# Fitting a nanobody to the C-terminal domain of a TonB protein

The surface in question belongs to a TonB C-terminal domain-containing protein from Marinobacter similis. It is largely helical, rich in acidic and polar side chains, and bordered by a strand with small or hydrophobic ones. Our binder is a nanobody of 120 residues.

Target sequence: MASKAQQQSTGRASQERAGGTRGDAKSYFAKLMAWLHQHKDYPPELKKEKVQGVVVIKFSINQRGEVISASIKTGSGHASLDQAALDMLERANPVPPIPEAMARERLTLAIPVEYSLITR

Starting nanobody: QVQLVESGGGLVQAGGSLRLSCAASGSITILLSMGWYRQAPGKQREVVATSYRRFGPYYADSVKGRFTISRDNDKNTVDLQMNNLKPEDTADYYCRALYRIAPGESEDYWGQGTQVTVSS

Modelled complex:
Amino acid sequence: MASKAQQQSTGRASQERAGGTRGDAKSYFAKLMAWLHQHKDYPPELKKEKVQGVVVIKFSINQRGEVISASIKTGSGHASLDQAALDMLERANPVPPIPEAMARERLTLAIPVEYSLITR
Amino acid sequence: QVQLVESGGGLVQAGGSLRLSCAASGSITILLSMGWYRQAPGKQREVVATSYRRFGPYYADSVKGRFTISRDNDKNTVDLQMNNLKPEDTADYYCRALYRIAPGESEDYWGQGTQVTVSS
């Protein structure tokens, strides 16, 4: 019951399409999410105007973690937030490489990027 | 330091076309993206279009199908072809460039702007 709030993320659906063992995919996804979080910036102008939302980005990476394609799957309703999510992906590129144990040359992921004024 | 120089603005009648150009100069690092923002009097600056190194461009909904962004990586230039202009496109248009300054770190730079006025 206490963990349901932490499970509201939509990122888990994309993991089911990764190759390899589930444990390896789960560990890689956690590492990727932490890496992307390190590169998320809330644009000061949008923060001042209290613009909030969730952007779902869809992107593909190669085995070396290089982003080879990206798009907005679901926009936030605010073009500037959508842009900020793509800027985050550009800063984070390359992401951690796909582990050899997953036996995949590519992964395509759909990741929610939340811009919220609530702390943490 | 990076310097951005915009050109191509001016006065045009509704339904007309303009082409904006922006050139980035300076001795630095990897240019991640280049794009255009606009600001009308009394409004917040908003993204218009952004061209990325490795994936397709982003367009604000208000300009899709009318504006086309193109980038020349050899010359570090970005152009915005604006067709079927409307009075609501009247604004100062600013070039923005996002540079990687270190692994995982980026910095954006802005031009001085070029005025676009669309008369009815």

All structures and binding effects here are computed estimates, untested by experiment. Numbering runs sequentially along each chain and follows no antibody scheme. Mutations are always in the binder, and each design is compared with the baseline, the best design up to that point.

## 1. Thr50Asn, Arg54Phe and Arg96Leu

If we swap in these mutations, does the binder hold the target any differently? Yes, its predicted hold is far weaker.

In the baseline, Thr50 in CDR2 hydrogen-bonds to target Gln83, Arg54 grazes the region around target Val67 and Asn93, and Arg96 in CDR3 forms a salt bridge with target Asp87. The variant has no reliable modeled pose. Leucine cannot keep the salt bridge, a plausible cost, but we cannot separate the three changes.

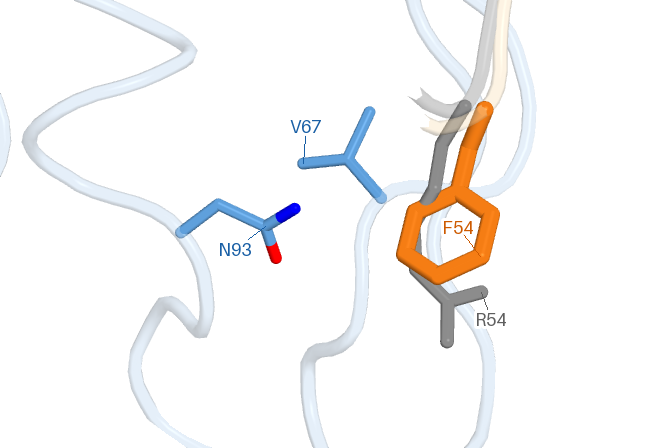
Arg54Phe near target Val67 and Asn93, with the old side chain gray, the new one orange and target residues blue. Throughout, dashed lines are the polar contacts of just the one model drawn; the text follows the consensus of the predictions, so the two can differ.

## 2. Tyr52His and Phe55Asp

After these mutations, does the binder bind more or less avidly? Much less avidly, the prediction suggests.

Both positions lie in CDR2. Tyr52 hydrogen-bonds to target Gln83 and rests against Leu86 and Glu90, while Phe55 covers target Val67, Ser69, Ala70 and Glu90. No dependable pose emerges for the variant. Histidine has a shorter reach, and aspartate brings negative charge to a partly nonpolar patch beside a glutamate, so either could be responsible.

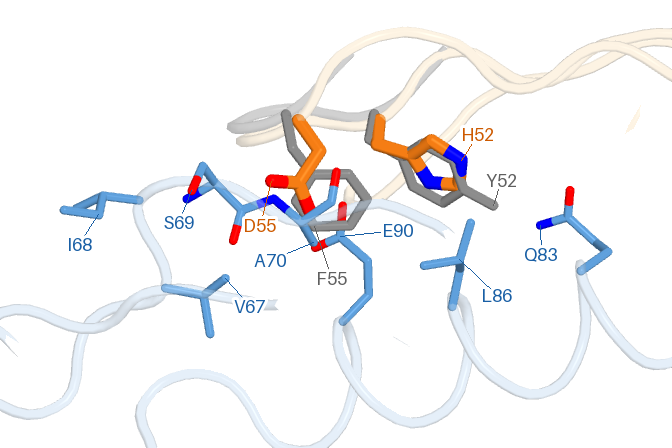
Phe55Asp and Tyr52His laid onto the earlier design's pose, near target Val67, Ala70, Gln83, Leu86 and Glu90.

## 3. Leu32Gly

Should Leu32Gly be avoided? Not necessarily; predicted binding is about the same.

Leu32 in CDR1 leans on target Glu90, which glycine only brushes. Elsewhere, binder Ser33 gains a hydrogen bond to target Asp87, and binder Tyr58 loses its packing against target Ala79. Either the leucine contributes little or these shifts balance out. We keep the baseline.

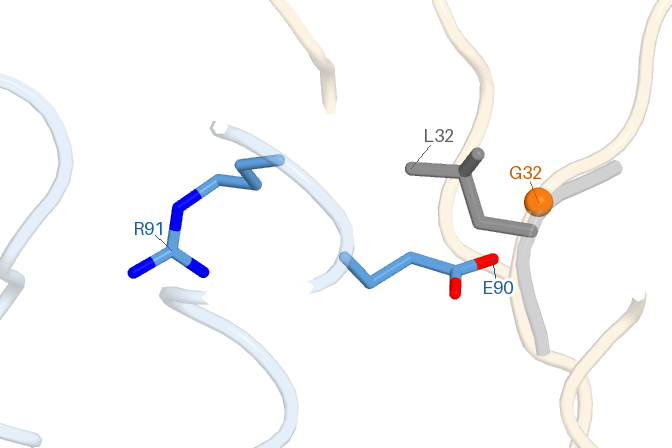
Leu32Gly beside target Glu90 and Arg91.

## 4. Tyr58Arg

Is the Tyr58Arg variant better, worse or the same as the baseline? Far worse, by prediction.

Tyr58 in CDR2 lies across target Ile72, Ala79, Asp82 and Leu86, and hydrogen-bonds to the backbone of Ala79. With arginine, the binder cannot be placed with confidence. We might expect a positive charge to suit Asp82, but much of this patch is nonpolar and probably prefers a flat ring.

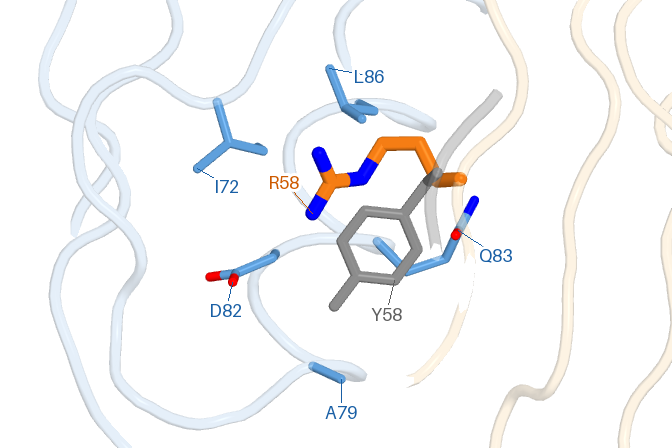
Tyr58Arg among target Ile72, Ala79, Asp82, Gln83 and Leu86.

## 5. Tyr52Phe, Arg53Lys and Arg96Glu

What happens when the binder carries these mutations? Predicted binding deteriorates sharply.

Phenylalanine lacks the hydroxyl that Tyr52 can offer target Gln83. Glutamate at 96 turns the salt bridge with target Asp87 into a likely repulsion. Arg53 in CDR2 hardly reaches target Glu90, so lysine looks the mildest change. The variant's pose is uncertain, however, and no mutation is isolated.

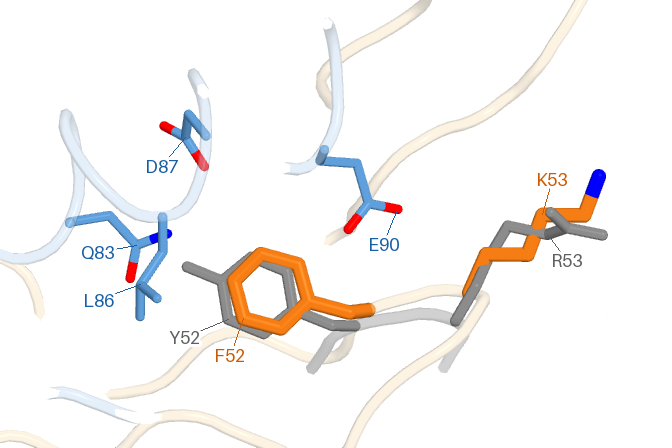
Tyr52Phe and Arg53Lys near target Gln83, Leu86, Asp87 and Glu90.

## 6. Leu32Ile, Tyr52Val and Arg53Lys

Suppose someone claims that this variant beats the baseline: should we agree? No, it is predicted to bind far worse.

Again there is no trustworthy pose. The changes at 32 and 53, both beside target Glu90, are conservative, whereas valine removes the ring and hydroxyl with which Tyr52 meets target Leu86 and Gln83. That makes position 52 the likeliest suspect, though only by inference.

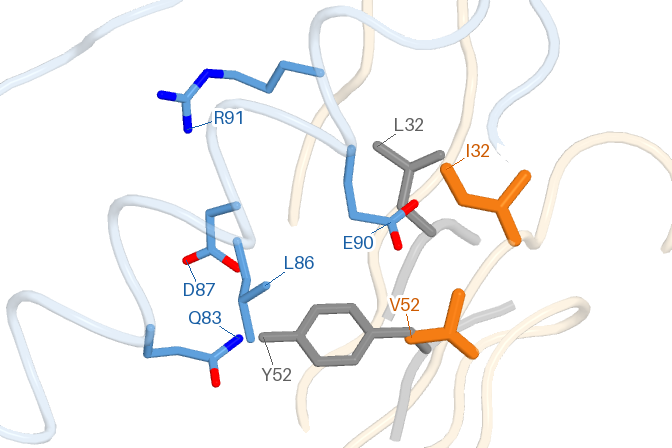
Tyr52Val and Leu32Ile near target Gln83, Leu86, Glu90 and Arg91.

## 7. Leu32Ala, Tyr52Asp and Leu98Asp

Does swapping in these mutations alter the binder's hold? Yes, it is expected to lose much of its grip.

Leu98 in CDR3 rests against target Asp87, and Leu32 and Tyr52 against target Glu90. The variant, which finds no convincing pose, places new carboxylates near this acidic pair, where repulsion is likely. Since position 32 tolerates glycine, alanine seems the lesser concern.

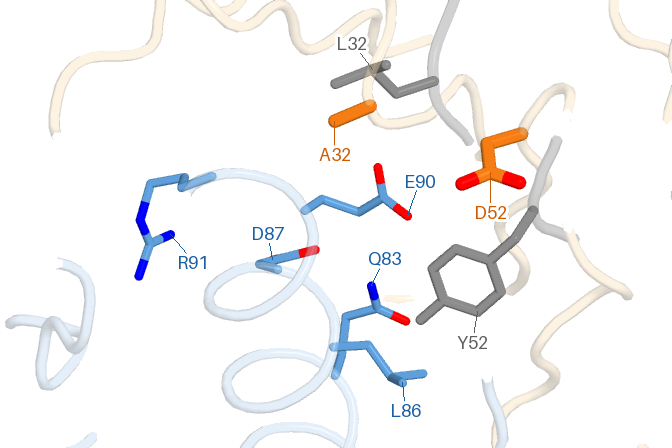
Tyr52Asp and Leu32Ala near target Gln83, Leu86, Asp87 and Glu90.

## 8. Arg100Phe

Does Arg100Phe make binding more or less avid? Far less avid, according to the modeling.

Arg100 in CDR3 hydrogen-bonds to the backbone of target Asn93, in a loop just past the helix. A phenylalanine side chain cannot donate that bond, and the binder's placement becomes unreliable. This single change suggests that the site needs a long hydrogen-bond donor, a positive charge, or both.

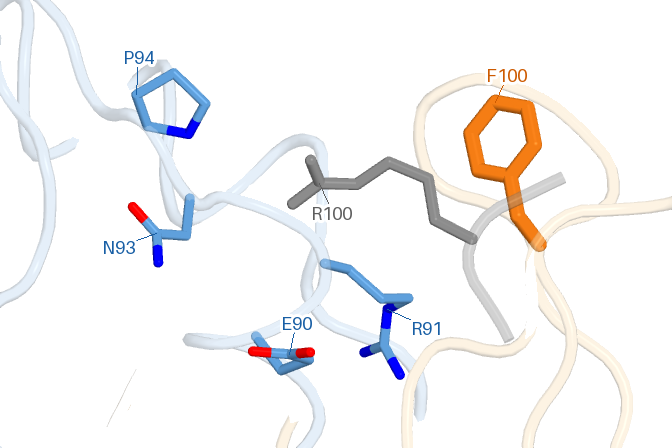
Arg100Phe beside target Glu90, Arg91, Asn93 and Pro94.

## 9. Phe55Val

Should we steer clear of Phe55Val? Yes, predicted binding drops steeply.

The Phe55 ring spans from target Val67, Ser69 and Ala70 across to Glu90 on the helix. Valine is hydrophobic too, yet gives no secure pose. It is probably too short to bridge that distance.

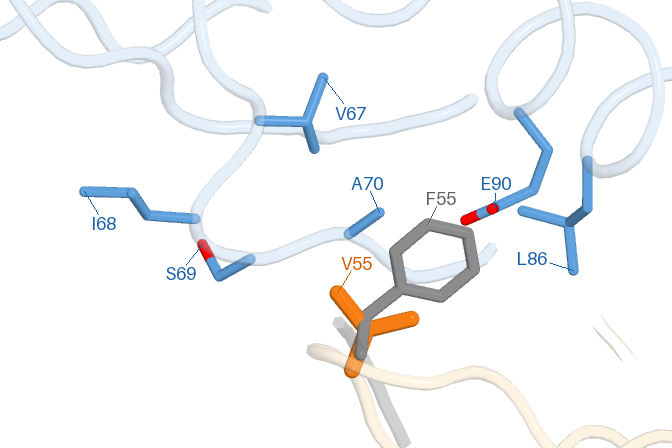
Phe55Val near target Val67, Ser69, Ala70, Leu86 and Glu90.

## 10. Phe55Pro

How does Phe55Pro compare with the baseline: better, worse or the same? Worse, in the prediction.

Proline also gives up the ring's broad contact with the target strand and Glu90, and it constrains the CDR2 backbone. The pose is again unresolved, so contacts cannot tell us why the loss is milder than with valine.

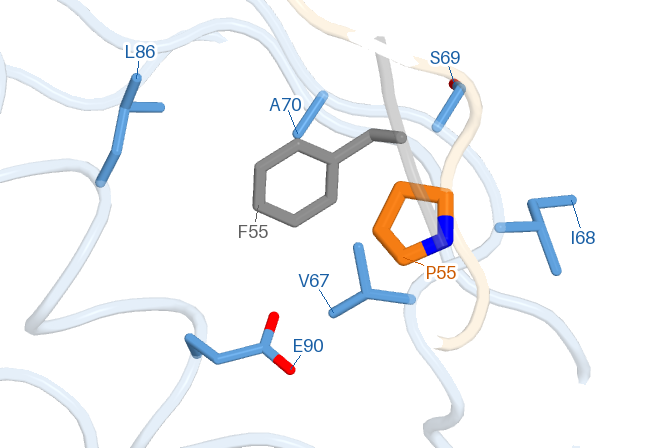
Phe55Pro near target Val67, Ser69, Ala70, Leu86 and Glu90.

## 11. Ser33Pro

What becomes of binding with Ser33Pro? It is predicted to stay about level.

Ser33 in CDR1 only skims target Asp87, while proline settles against target Glu90. Binder Tyr52 gains a hydrogen bond to Asp87, but binder Ser106 slips off target Arg91. New contacts need not add up to a gain, and the starting design remains our baseline.

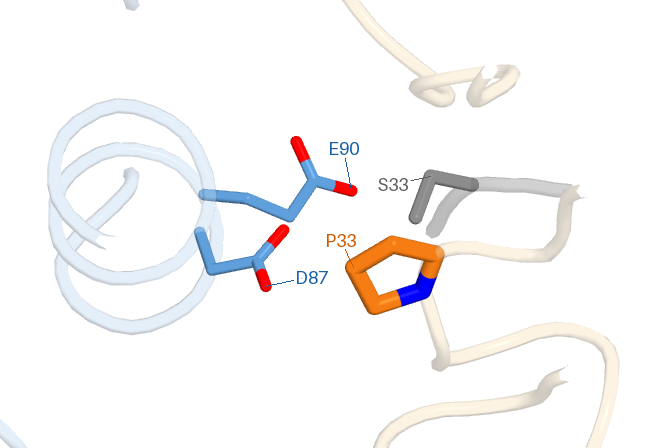
Ser33Pro beside target Asp87 and Glu90.

## 12. Arg54Ser, Phe55Ile and Tyr58Phe

Would you agree that this variant binds better than the baseline? The prediction agrees, by a large margin.

Where Arg54 made only glancing contact, Ser54 hydrogen-bonds to target Glu90 and Asn93, with its backbone also bonding to Glu90. Ile55 sits against target Ala70 and Leu86. Phe58 gives up the hydrogen bond to target Ala79 and the contact with Ile72, but lies against Ala79, Asp82, Gln83 and Leu86.

Nearby, binder Tyr37 gains a hydrogen bond to target Gln83, and binder Tyr52 bonds to Asp87 and the Gln83 backbone, although binder Thr50 no longer packs against Gln83. A small polar residue at 54 may let CDR2 seat more closely, but the credit belongs to the combination. All three mutations enter the baseline.

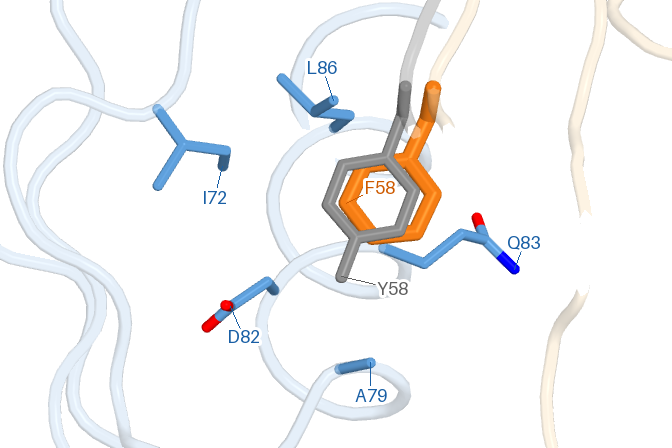
Tyr58Phe among target Ile72, Ala79, Asp82, Gln83 and Leu86.

## 13. Leu32Phe

If we swap in Leu32Phe, does the hold change? Yes, the modeled hold weakens.

Leucine now contacts target Glu90 and Arg91, and phenylalanine does the same. The difference appears at binder Arg100, which loses its hydrogen bonds to the backbone of target Arg91 and Asn93. The bulkier ring may displace this neighbor, so Leu32 stays.

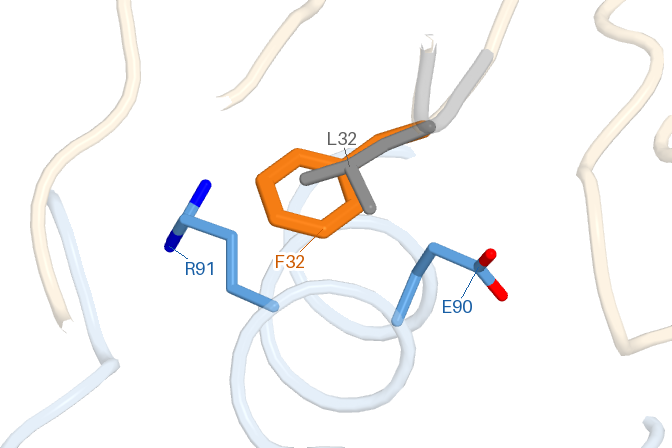
Leu32Phe beside target Glu90 and Arg91.

## 14. Arg53Thr and Leu98Met

After these mutations, is the target bound more or less avidly? More avidly, the modeling suggests.

The backbone of Arg53 hydrogen-bonds to target Glu90, whereas Thr53 makes only slight contact. Met98 lies against target Asp87, as leucine does. Flexible methionine may fit the helix better, but the contacts do not explain the gain or assign it to either change. Both are carried forward.

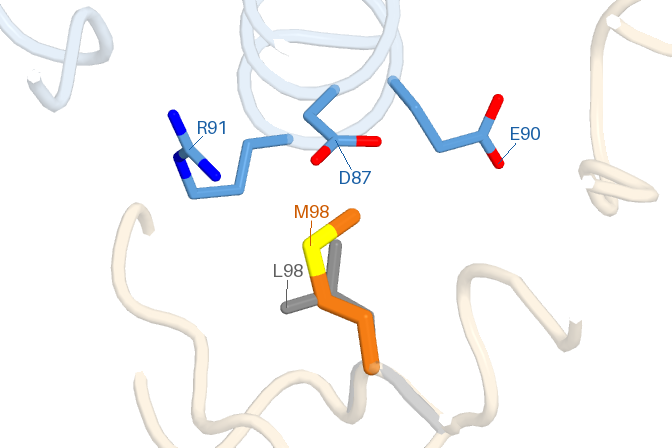
Leu98Met near target Asp87, Glu90 and Arg91.

## 15. Ile55Pro and Ala102Gly

Should these mutations be avoided? Together, yes; predicted binding falls a long way.

In this baseline, Ile55 contacts target Val67, Ala70 and Leu86, and proline retains only Ala70. Position 102 in CDR3 has no lasting target contact with either residue.

Binder Ser54 loses a hydrogen bond to target Glu90, Tyr52 loses one to the Asp87 backbone, and Phe58 leaves Ile72. New bonds from binder Thr53 and Arg100 to Glu90, and contact between Ser54 and Val67, evidently fail to compensate. Proline is the probable cause, given its earlier result alone, though glycine could loosen CDR3.

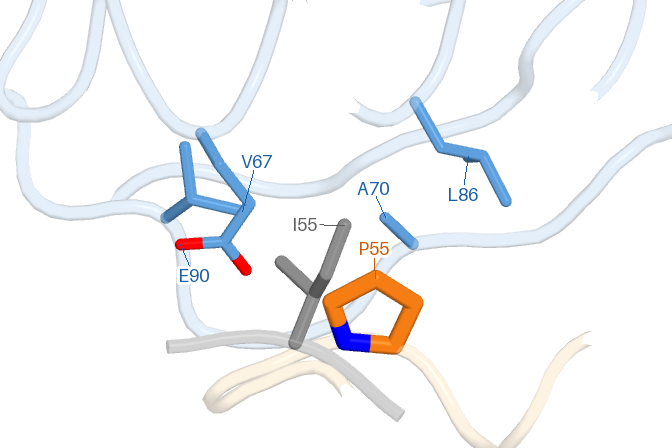
Ile55Pro near target Val67, Ala70, Leu86 and Glu90.

## 16. Ile55Phe

Is Ile55Phe better, worse or the same as the baseline? Better, by prediction.

Phenylalanine keeps isoleucine's contacts with target Val67, Ala70 and Leu86, and extends to Ser69, Leu89 and Glu90. The ring appears to fill the space between strand and helix more completely. This restores the original residue and suggests that the gain in design 12 did not depend on isoleucine. We keep the change.

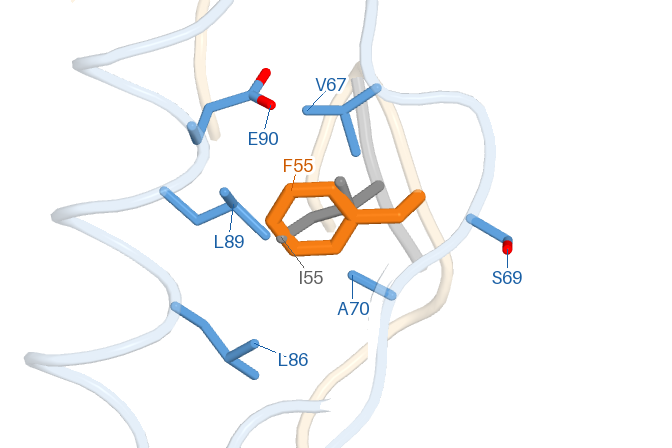
Ile55Phe among target Val67, Ser69, Ala70, Leu86, Leu89 and Glu90.

## What this target asks of a binder

Design 16 is the best overall, with a confidently modeled interface and far better predicted binding than the start. It differs from the starting nanobody by Arg53Thr, Arg54Ser, Tyr58Phe and Leu98Met.

Final nanobody: QVQLVESGGGLVQAGGSLRLSCAASGSITILLSMGWYRQAPGKQREVVATSYTSFGPFYADSVKGRFTISRDNDKNTVDLQMNNLKPEDTADYYCRAMYRIAPGESEDYWGQGTQVTVSS

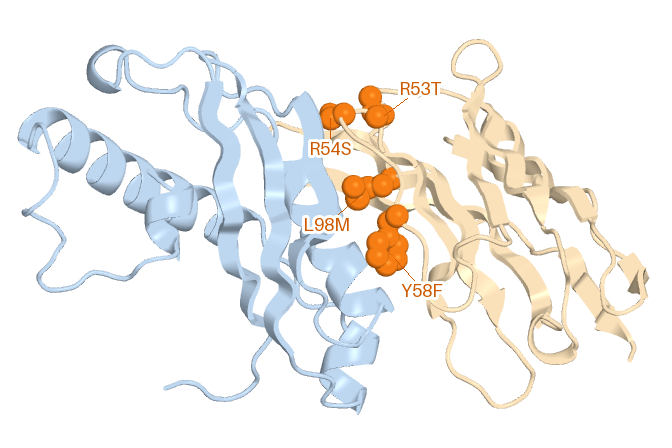
The final complex, with the target pale blue, the binder pale orange and side chains that differ from the start as orange spheres.

The predictions favor aromatic rings in CDR2: phenylalanine at 55 between the target's strand and helix, and phenylalanine or tyrosine at 58 over target Ala79 and Leu86. They also favor keeping Tyr52, which combines packing with hydrogen bonds to target Gln83 and Asp87. Every design replacing it fares poorly, though always with other mutations present.

Around these rings, the favored binder has a small polar Ser54 facing target Glu90 and Asn93, with Tyr37 and Thr50 bonding to target Gln83. In CDR3, Arg96 pairs with target Asp87, Met98 lies over Asp87 and Glu90, and Arg100 reaches the backbone of target Arg91 and Asn93. Support for Ser54, Arg96 and Met98 comes from contacts and combined changes, while Arg100 is tested alone.

Binder positions 32 and 33 allow some variation. The predictions argue against a bulky ring at 32, valine or proline at 55, arginine at 58 and phenylalanine at 100 and, less directly, against acidic side chains facing target Asp87 and Glu90.